The target is a CobQ/CobB/MinD/ParA nucleotide binding domain-containing protein from Actinomycetota.

Target sequence: MFLCWSAKGGSGTTVVAASLALVLSHRRPTVLVDLAADAPAALGIAEPSGPGVVDWLASPTADAAALWRLATPATDTLQLLPRGQQTASTGLRWAELAAVLGEYDGTVVIDAGTGTPPSTLFEAATHRLLVTRPCYLALRRAVGCGVQPTGVVLVAEPGRALGARDVERALGAPVLAELPYDPAVARAVDAGLLATRLPRSLAHQIGQQVLRDAA

Starting nanobody, numbered sequentially along the chain: EVQLVESGGGLVQPGGSLTLSCAASGFGFSFYAMAWYRQAPGKKRELVAGIFFHGSTEYADSVKGRFTISRDNAKNSVYLQMNSLRAEDTAVYYCAAGRSNSTLGIDDMDYWGQGTLVTVSS

The predicted pose of the binder on its target:
């Protein structure tokens, strides 16, 4: 189970999570869990108007089958669990979600968005991927969260001099991929074509580094 | 070419047991819902049991507690264990596959097998 988050908004978490899910889906059936609400737009899928994962989390009686019924096809090998419309922030069944996702016989990628993920979900993930830009403020915020990633996905930012070793030293975790600033990726996301036009540079970086850890 | 090949049908006495198998090929089995339907002479084809990609199952009320559906994604196969068979279970049984994550209607099924005859008779 892969968990993607960032300490600072605008770090590219949804692009990384969706791209990771697309790459992993070539190896095994994959489910992308969208807690940030941005994956449908990035993948070019209409946002369902009905309930989603957070609606399930807020329901005291919904079972595991009810969660999976929310899944929407993104590709032949990728399913999307959309966030839904619920805005509740307390009383959510995070431990039960982690248990249901952990029992799935396939690959799960979670787009947790910005902020420290719920502890039960974080602890259940085998791969905890911090998505960050190589800037001092983003790194200071990430260190201050007090949680330990298993790896870092570094998203390039023009004009920044911090390198992968600086990031590794600050976070105590390996930089698994360095994603260059790529206008083709931004255009694919803006056009909702990431699922059909995943740029080769992004697929290559994720496939070479992150997939070794999935072994 | 997509194929669904049923096997395991035959003649069985009331109260007996039978296992149906369906071998699938030519499509991405793991994300398909798999189902068993049946059709008796003069009746409409009806859902017997289904299993979604995530392993959740549904059963017709008439077979609950007697029939069990299962799948083996490594073998691209779906099974129907039929216990405590009754005369009204006599029908042609069809394997079906569809991409719906929530429903198992006839219109949700993209692929159908040729069917296997189950006869329950003393």

All structures here are computed, and every effect on binding is predicted rather than measured.

The first variant changes the binder's serine 30 to phenylalanine in CDR1 and serine 102 to arginine in CDR3. Ser30 rests against the target's loop residue Pro29, and Ser102 against its helical Arg69. The variant is predicted to bind far better than the start and becomes the running best. Phe30 reaches target Tyr104 as well as Pro29, Arg102 hydrogen-bonds to the Arg69 backbone, and binder Arg99 gains a hydrogen bond to the backbone of target Thr75. Both the added packing and the new bonds may help, but their shares cannot be separated.

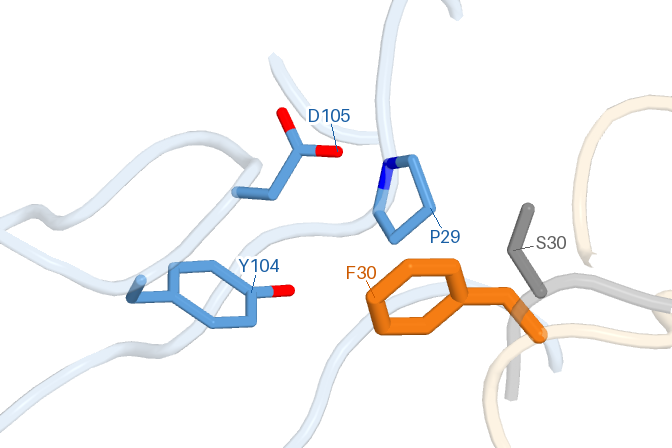
Serine 30 to phenylalanine near target Pro29, Tyr104 and Asp105, with the old side chain gray, the new one orange and target residues blue. In every panel, a dashed line is a polar contact in that particular model; the description keeps to bonds found in a majority of the models.

The next replacements are phenylalanine 30 to leucine and arginine 102 to threonine, at the positions touching target Pro29, Tyr104 and Arg69. This pair comes out far behind the running best in the prediction and has no reliably modeled placement. Leucine may be a poor substitute for a flat ring, and threonine is probably too short for the backbone hydrogen bond.

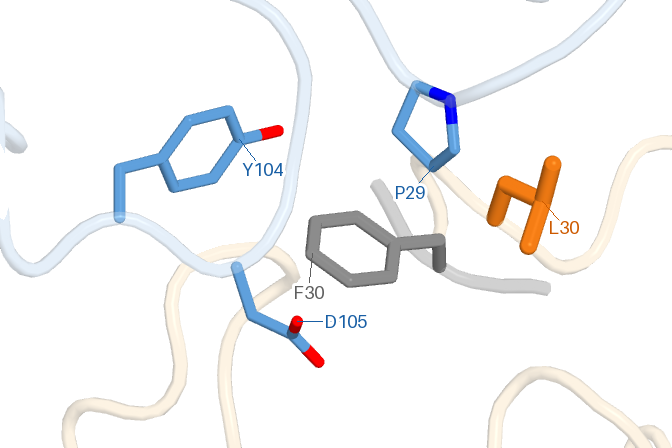
Phenylalanine 30 to leucine, beside target Pro29, Tyr104 and Asp105.

Another variant combines phenylalanine 53 to valine in CDR2 with asparagine 101 to tryptophan in CDR3. Phe53 lies against target Trp68, while Asn101 touches target Arg69 and hydrogen-bonds to Gln79 and the Ala71 backbone. The combination is expected to reduce affinity and is not kept. The binder shifts: Val53 meets target Pro29, Trp101 lies against target Val31, Trp68, Gln79 and Tyr104, and Phe30 loses Tyr104. The new packing apparently does not repay the loss of asparagine's hydrogen bonds and the earlier aromatic contacts.

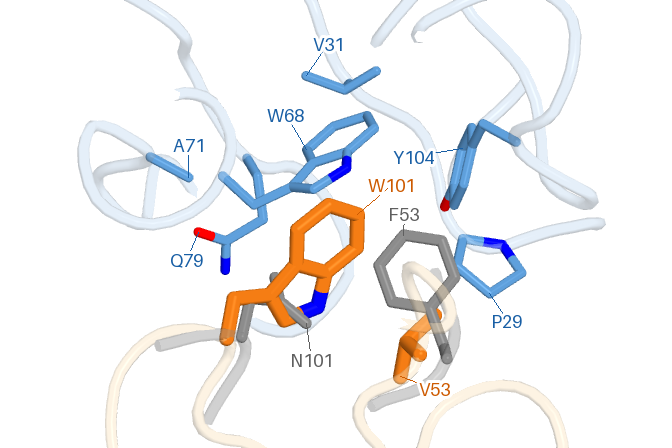
Asparagine 101 to tryptophan and phenylalanine 53 to valine near target Pro29, Trp68 and Gln79, with the old binder laid onto the new pose.

Serine 56 to proline in CDR2 comes together with arginine 99 to lysine in CDR3. Ser56 only grazes target Ala65 and Arg69, whereas Arg99 touches target Pro73, bonds to the Thr75 backbone and forms a salt bridge with Asp76. The variant underperforms badly in silico, and its position on the target is uncertain. Lysine keeps the charge but may not reach both polar partners as arginine's broad tip does, and proline could distort CDR2.

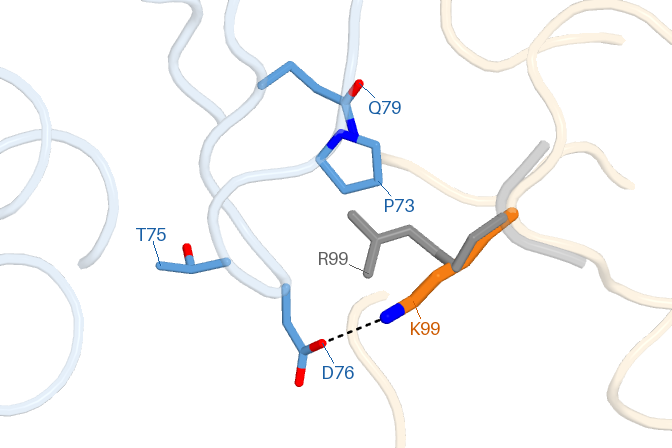
Arginine 99 to lysine, with target Pro73, Thr75, Asp76 and Gln79.

Phenylalanine 31 to asparagine in CDR1 is paired with asparagine 101 to lysine. Phe31 nestles among target Pro29, Thr30, Val31, Thr77, Leu78 and Gln79, and Asn101 links target Ala71 and Gln79. Predicted binding is far worse, and no dependable complex emerges. Asparagine likely covers too little of the ring's site, while lysine cannot both donate and accept hydrogen bonds as an amide can.

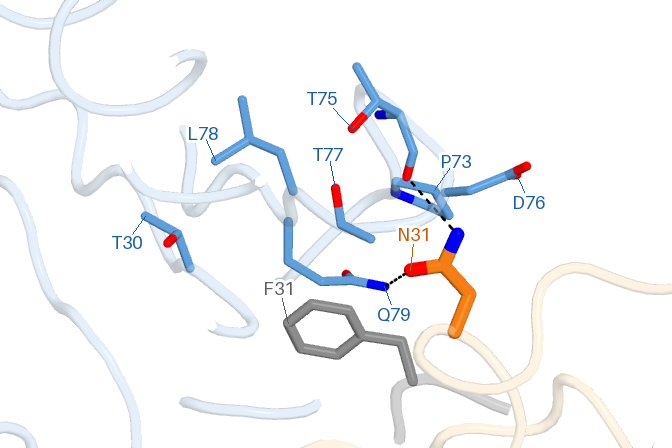
Phenylalanine 31 to asparagine, near target Thr30, Thr77, Leu78 and Gln79.

A related variant repeats phenylalanine 31 to asparagine, now with asparagine 101 to proline, again replacing side chains that meet target Gln79. It falls far behind in the prediction, with no clear docking arrangement. Proline has no side-chain hydrogen bonds to offer and restricts the backbone, though the loss of Phe31 could be enough to explain the result.

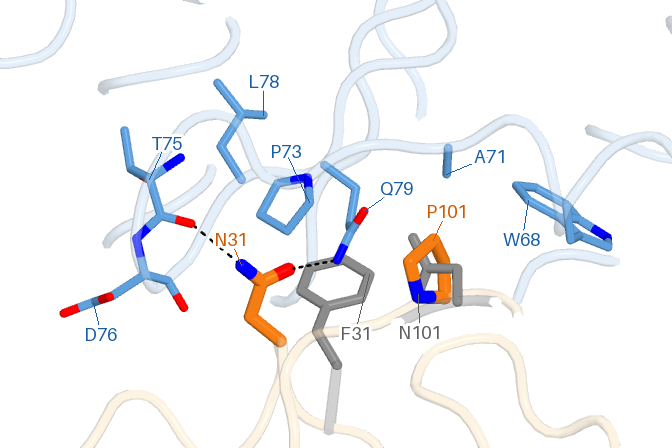
Phenylalanine 31 to asparagine and asparagine 101 to proline, with target Trp68, Ala71, Leu78 and Gln79.

On its own, phenylalanine 31 to glutamate replaces the ring lying between the target's Pro29 loop and the strand carrying Leu78 and Gln79. This is expected to reduce affinity sharply. The complex cannot be modeled with confidence, but the loss traces to position 31, plausibly because a charged group is costly to bury where a nonpolar ring fits.

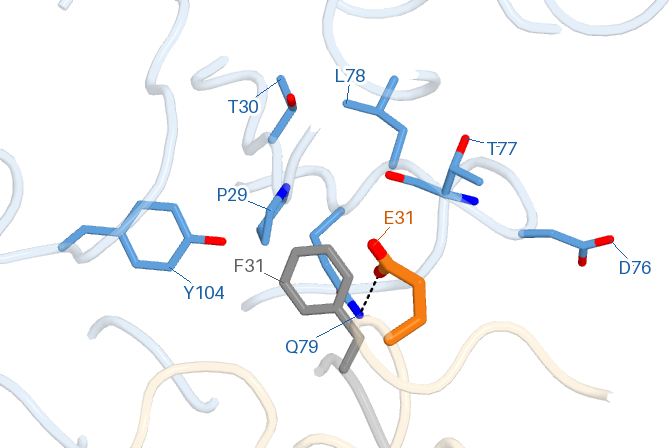
Phenylalanine 31 to glutamate, among target Pro29, Thr30, Asp76, Thr77, Leu78 and Gln79.

Asparagine 101 to glycine, also alone, removes the side chain that meets target Arg69, Ala71 and Gln79. The variant is predicted to bind far worse and finds no convincing placement. Asparagine's hydrogen bonds probably anchor CDR3, and glycine may also loosen the loop.

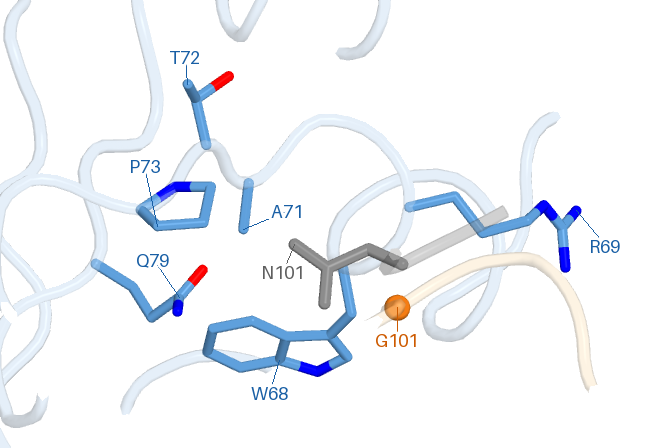
Asparagine 101 to glycine, facing target Arg69, Ala71 and Gln79.

Next come phenylalanine 30 to tyrosine and asparagine 101 to methionine. Phe30 touches target Pro29 and Tyr104, and Asn101 bonds to target Ala71 and Gln79. In silico, the pair underperforms by a wide margin. Tyr30 keeps the same partners, while Met101 touches Arg69 and Ala71 without hydrogen bonding. That points toward position 101, although a cost from tyrosine's hydroxyl is not excluded.

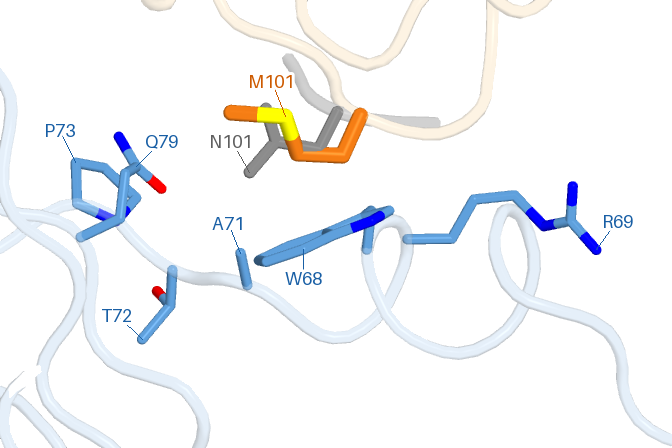
Asparagine 101 to methionine, alongside target Arg69, Ala71 and Gln79.

Glycine 28 to tyrosine in CDR1 is combined with asparagine 101 to histidine. Gly28 merely brushes target Asp76, while Asn101 engages target Arg69, Ala71 and Gln79. The variant comes out ahead in the prediction, and both replacements join Phe30 and Arg102 in the running best. Tyr28 spreads over target Pro29, Asp76 and Thr77. His101 touches Ala71 and bonds to Gln79, but lacks the backbone bond and the Arg69 contact. Binder Phe31 also loses target Val31 and Leu78, and Arg99 loses target Pro73. The surface that tyrosine covers may outweigh these losses.

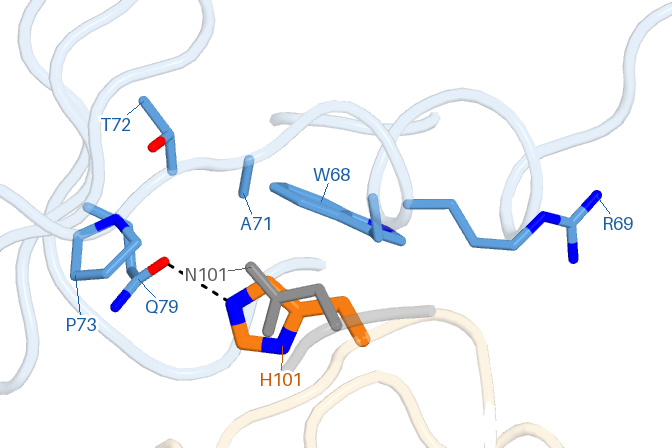
Asparagine 101 to histidine, with target Arg69, Ala71 and Gln79.

On this new background, tyrosine 28 to arginine and phenylalanine 31 to arginine replace rings that both touch target Pro29 and Thr77. The design is predicted to bind much worse, and its binding geometry is unresolved. Although target Asp76 is nearby, this patch seems to suit aromatic faces more than flexible, positively charged chains.

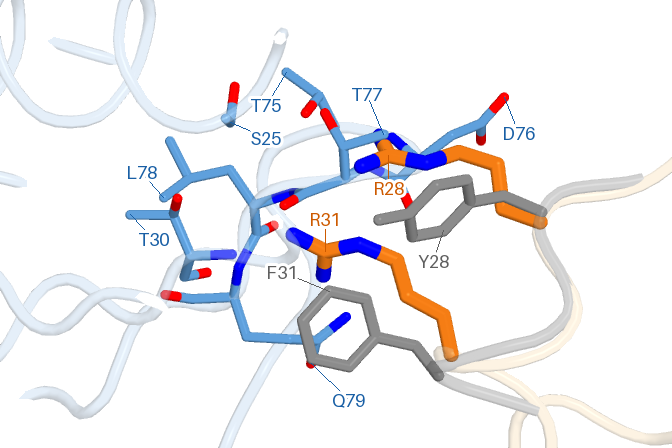
Tyrosine 28 to arginine and phenylalanine 31 to arginine, laid onto the earlier design's pose near target Asp76, Thr77 and Gln79.

Phenylalanine 30 to methionine accompanies histidine 101 to arginine. Phe30 contacts target Pro29 and Tyr104, and His101 contacts target Ala71 and Gln79. The prediction puts this variant far behind, with no trustworthy contacts to inspect. Methionine gives up a rigid ring, and arginine may be too long for the space beside Gln79.

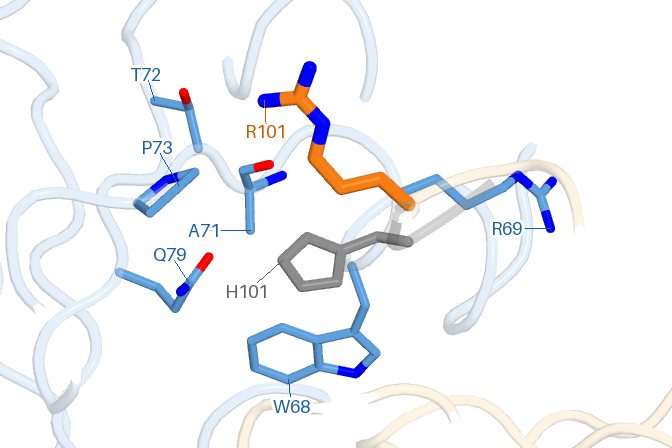
Histidine 101 to arginine, laid onto the earlier design's pose beside target Arg69, Ala71 and Gln79.

Another variant changes phenylalanine 30 to valine and serine 56 to glycine. Phe30 spans target Pro29 and Tyr104, while Ser56 hardly reaches target Ala65. Together the replacements are expected to reduce affinity greatly, and the modeled binder has no settled position. Valine is probably too short to cover the same span, though a more flexible CDR2 could contribute.

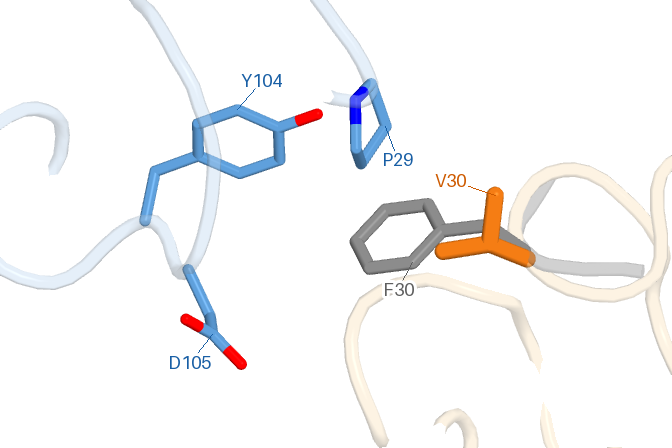
Phenylalanine 30 to valine, laid onto the earlier design's pose near target Pro29, Tyr104 and Asp105.

Histidine 101 to asparagine puts the starting residue where histidine touches target Ala71 and bonds to Gln79. This variant outperforms the running best in silico and takes its place. Asn101 keeps the Gln79 bond and regains the Ala71 backbone bond and the Arg69 contact. Binder Phe31 again reaches target Leu78, and Arg99 engages target Pro73 and the Thr75 backbone, suggesting that the compact amide seats the interface more snugly. The design differs from the first variant only by Tyr28, so its predicted lead over that variant belongs to the tyrosine.

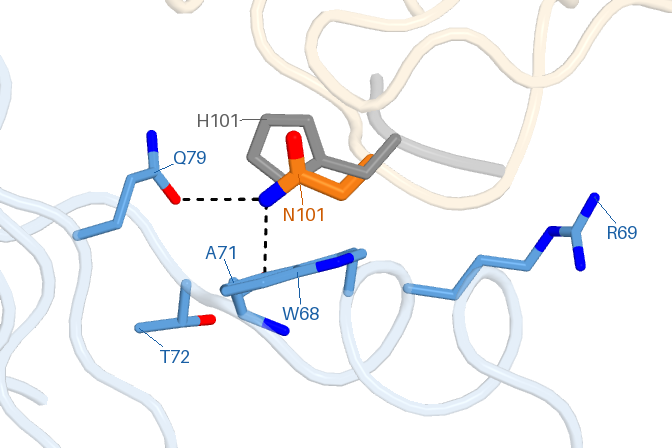
Histidine 101 to asparagine, facing target Arg69, Ala71 and Gln79.

Phenylalanine 31 to tyrosine adds a hydroxyl to the ring held by target Pro29, Thr77, Leu78 and Gln79. The variant is predicted to bind far worse and yields no reliable complex. The site likely has neither room nor a hydrogen-bond partner for the hydroxyl.

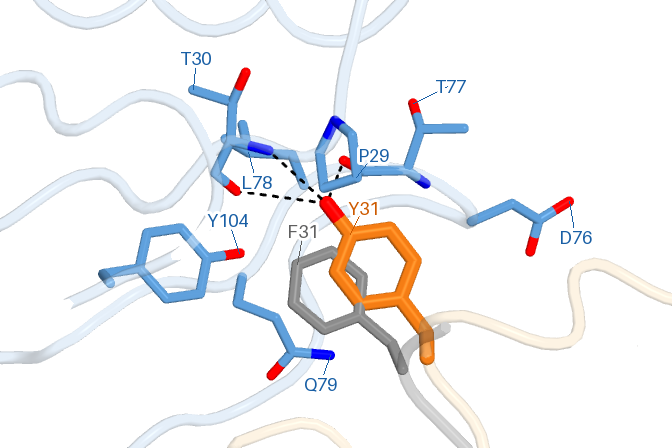
Phenylalanine 31 to tyrosine, among target Pro29, Thr77, Leu78 and Gln79.

The best design overall carries glycine 28 to tyrosine, serine 30 to phenylalanine and serine 102 to arginine. It is predicted to bind far better than the start, with a confidently modeled interface.

Its sequence: EVQLVESGGGLVQPGGSLTLSCAASGFYFFFYAMAWYRQAPGKKRELVAGIFFHGSTEYADSVKGRFTISRDNAKNSVYLQMNSLRAEDTAVYYCAAGRSNRTLGIDDMDYWGQGTLVTVSS

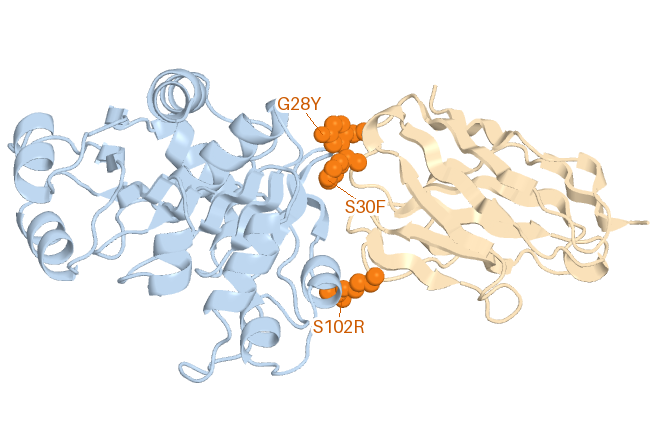
The whole final complex, with the target pale blue, the binder pale orange and side chains that differ from the start as orange spheres.

The predictions favor an aromatic CDR1 gathered around target Pro29: Tyr28 toward the target's Asp76 and Thr77, Phe30 toward its Tyr104, and Phe31 against its Thr77, Leu78 and Gln79. In CDR2, Phe53 and His54 cover target Trp68, though neither is tested alone. In CDR3 they favor well-placed polar groups: Arg99 for target Asp76 and the Thr75 backbone, a compact Asn101 for Gln79 and the Ala71 backbone, and Arg102 for the Arg69 backbone.

The clearest things to avoid are a charge or even a hydroxyl at binder position 31, and side chains at 101 that give up asparagine's hydrogen bonds. Paired replacements argue more tentatively against nonaromatic residues at 28, 30 and 53, and against replacing Arg99 or Arg102.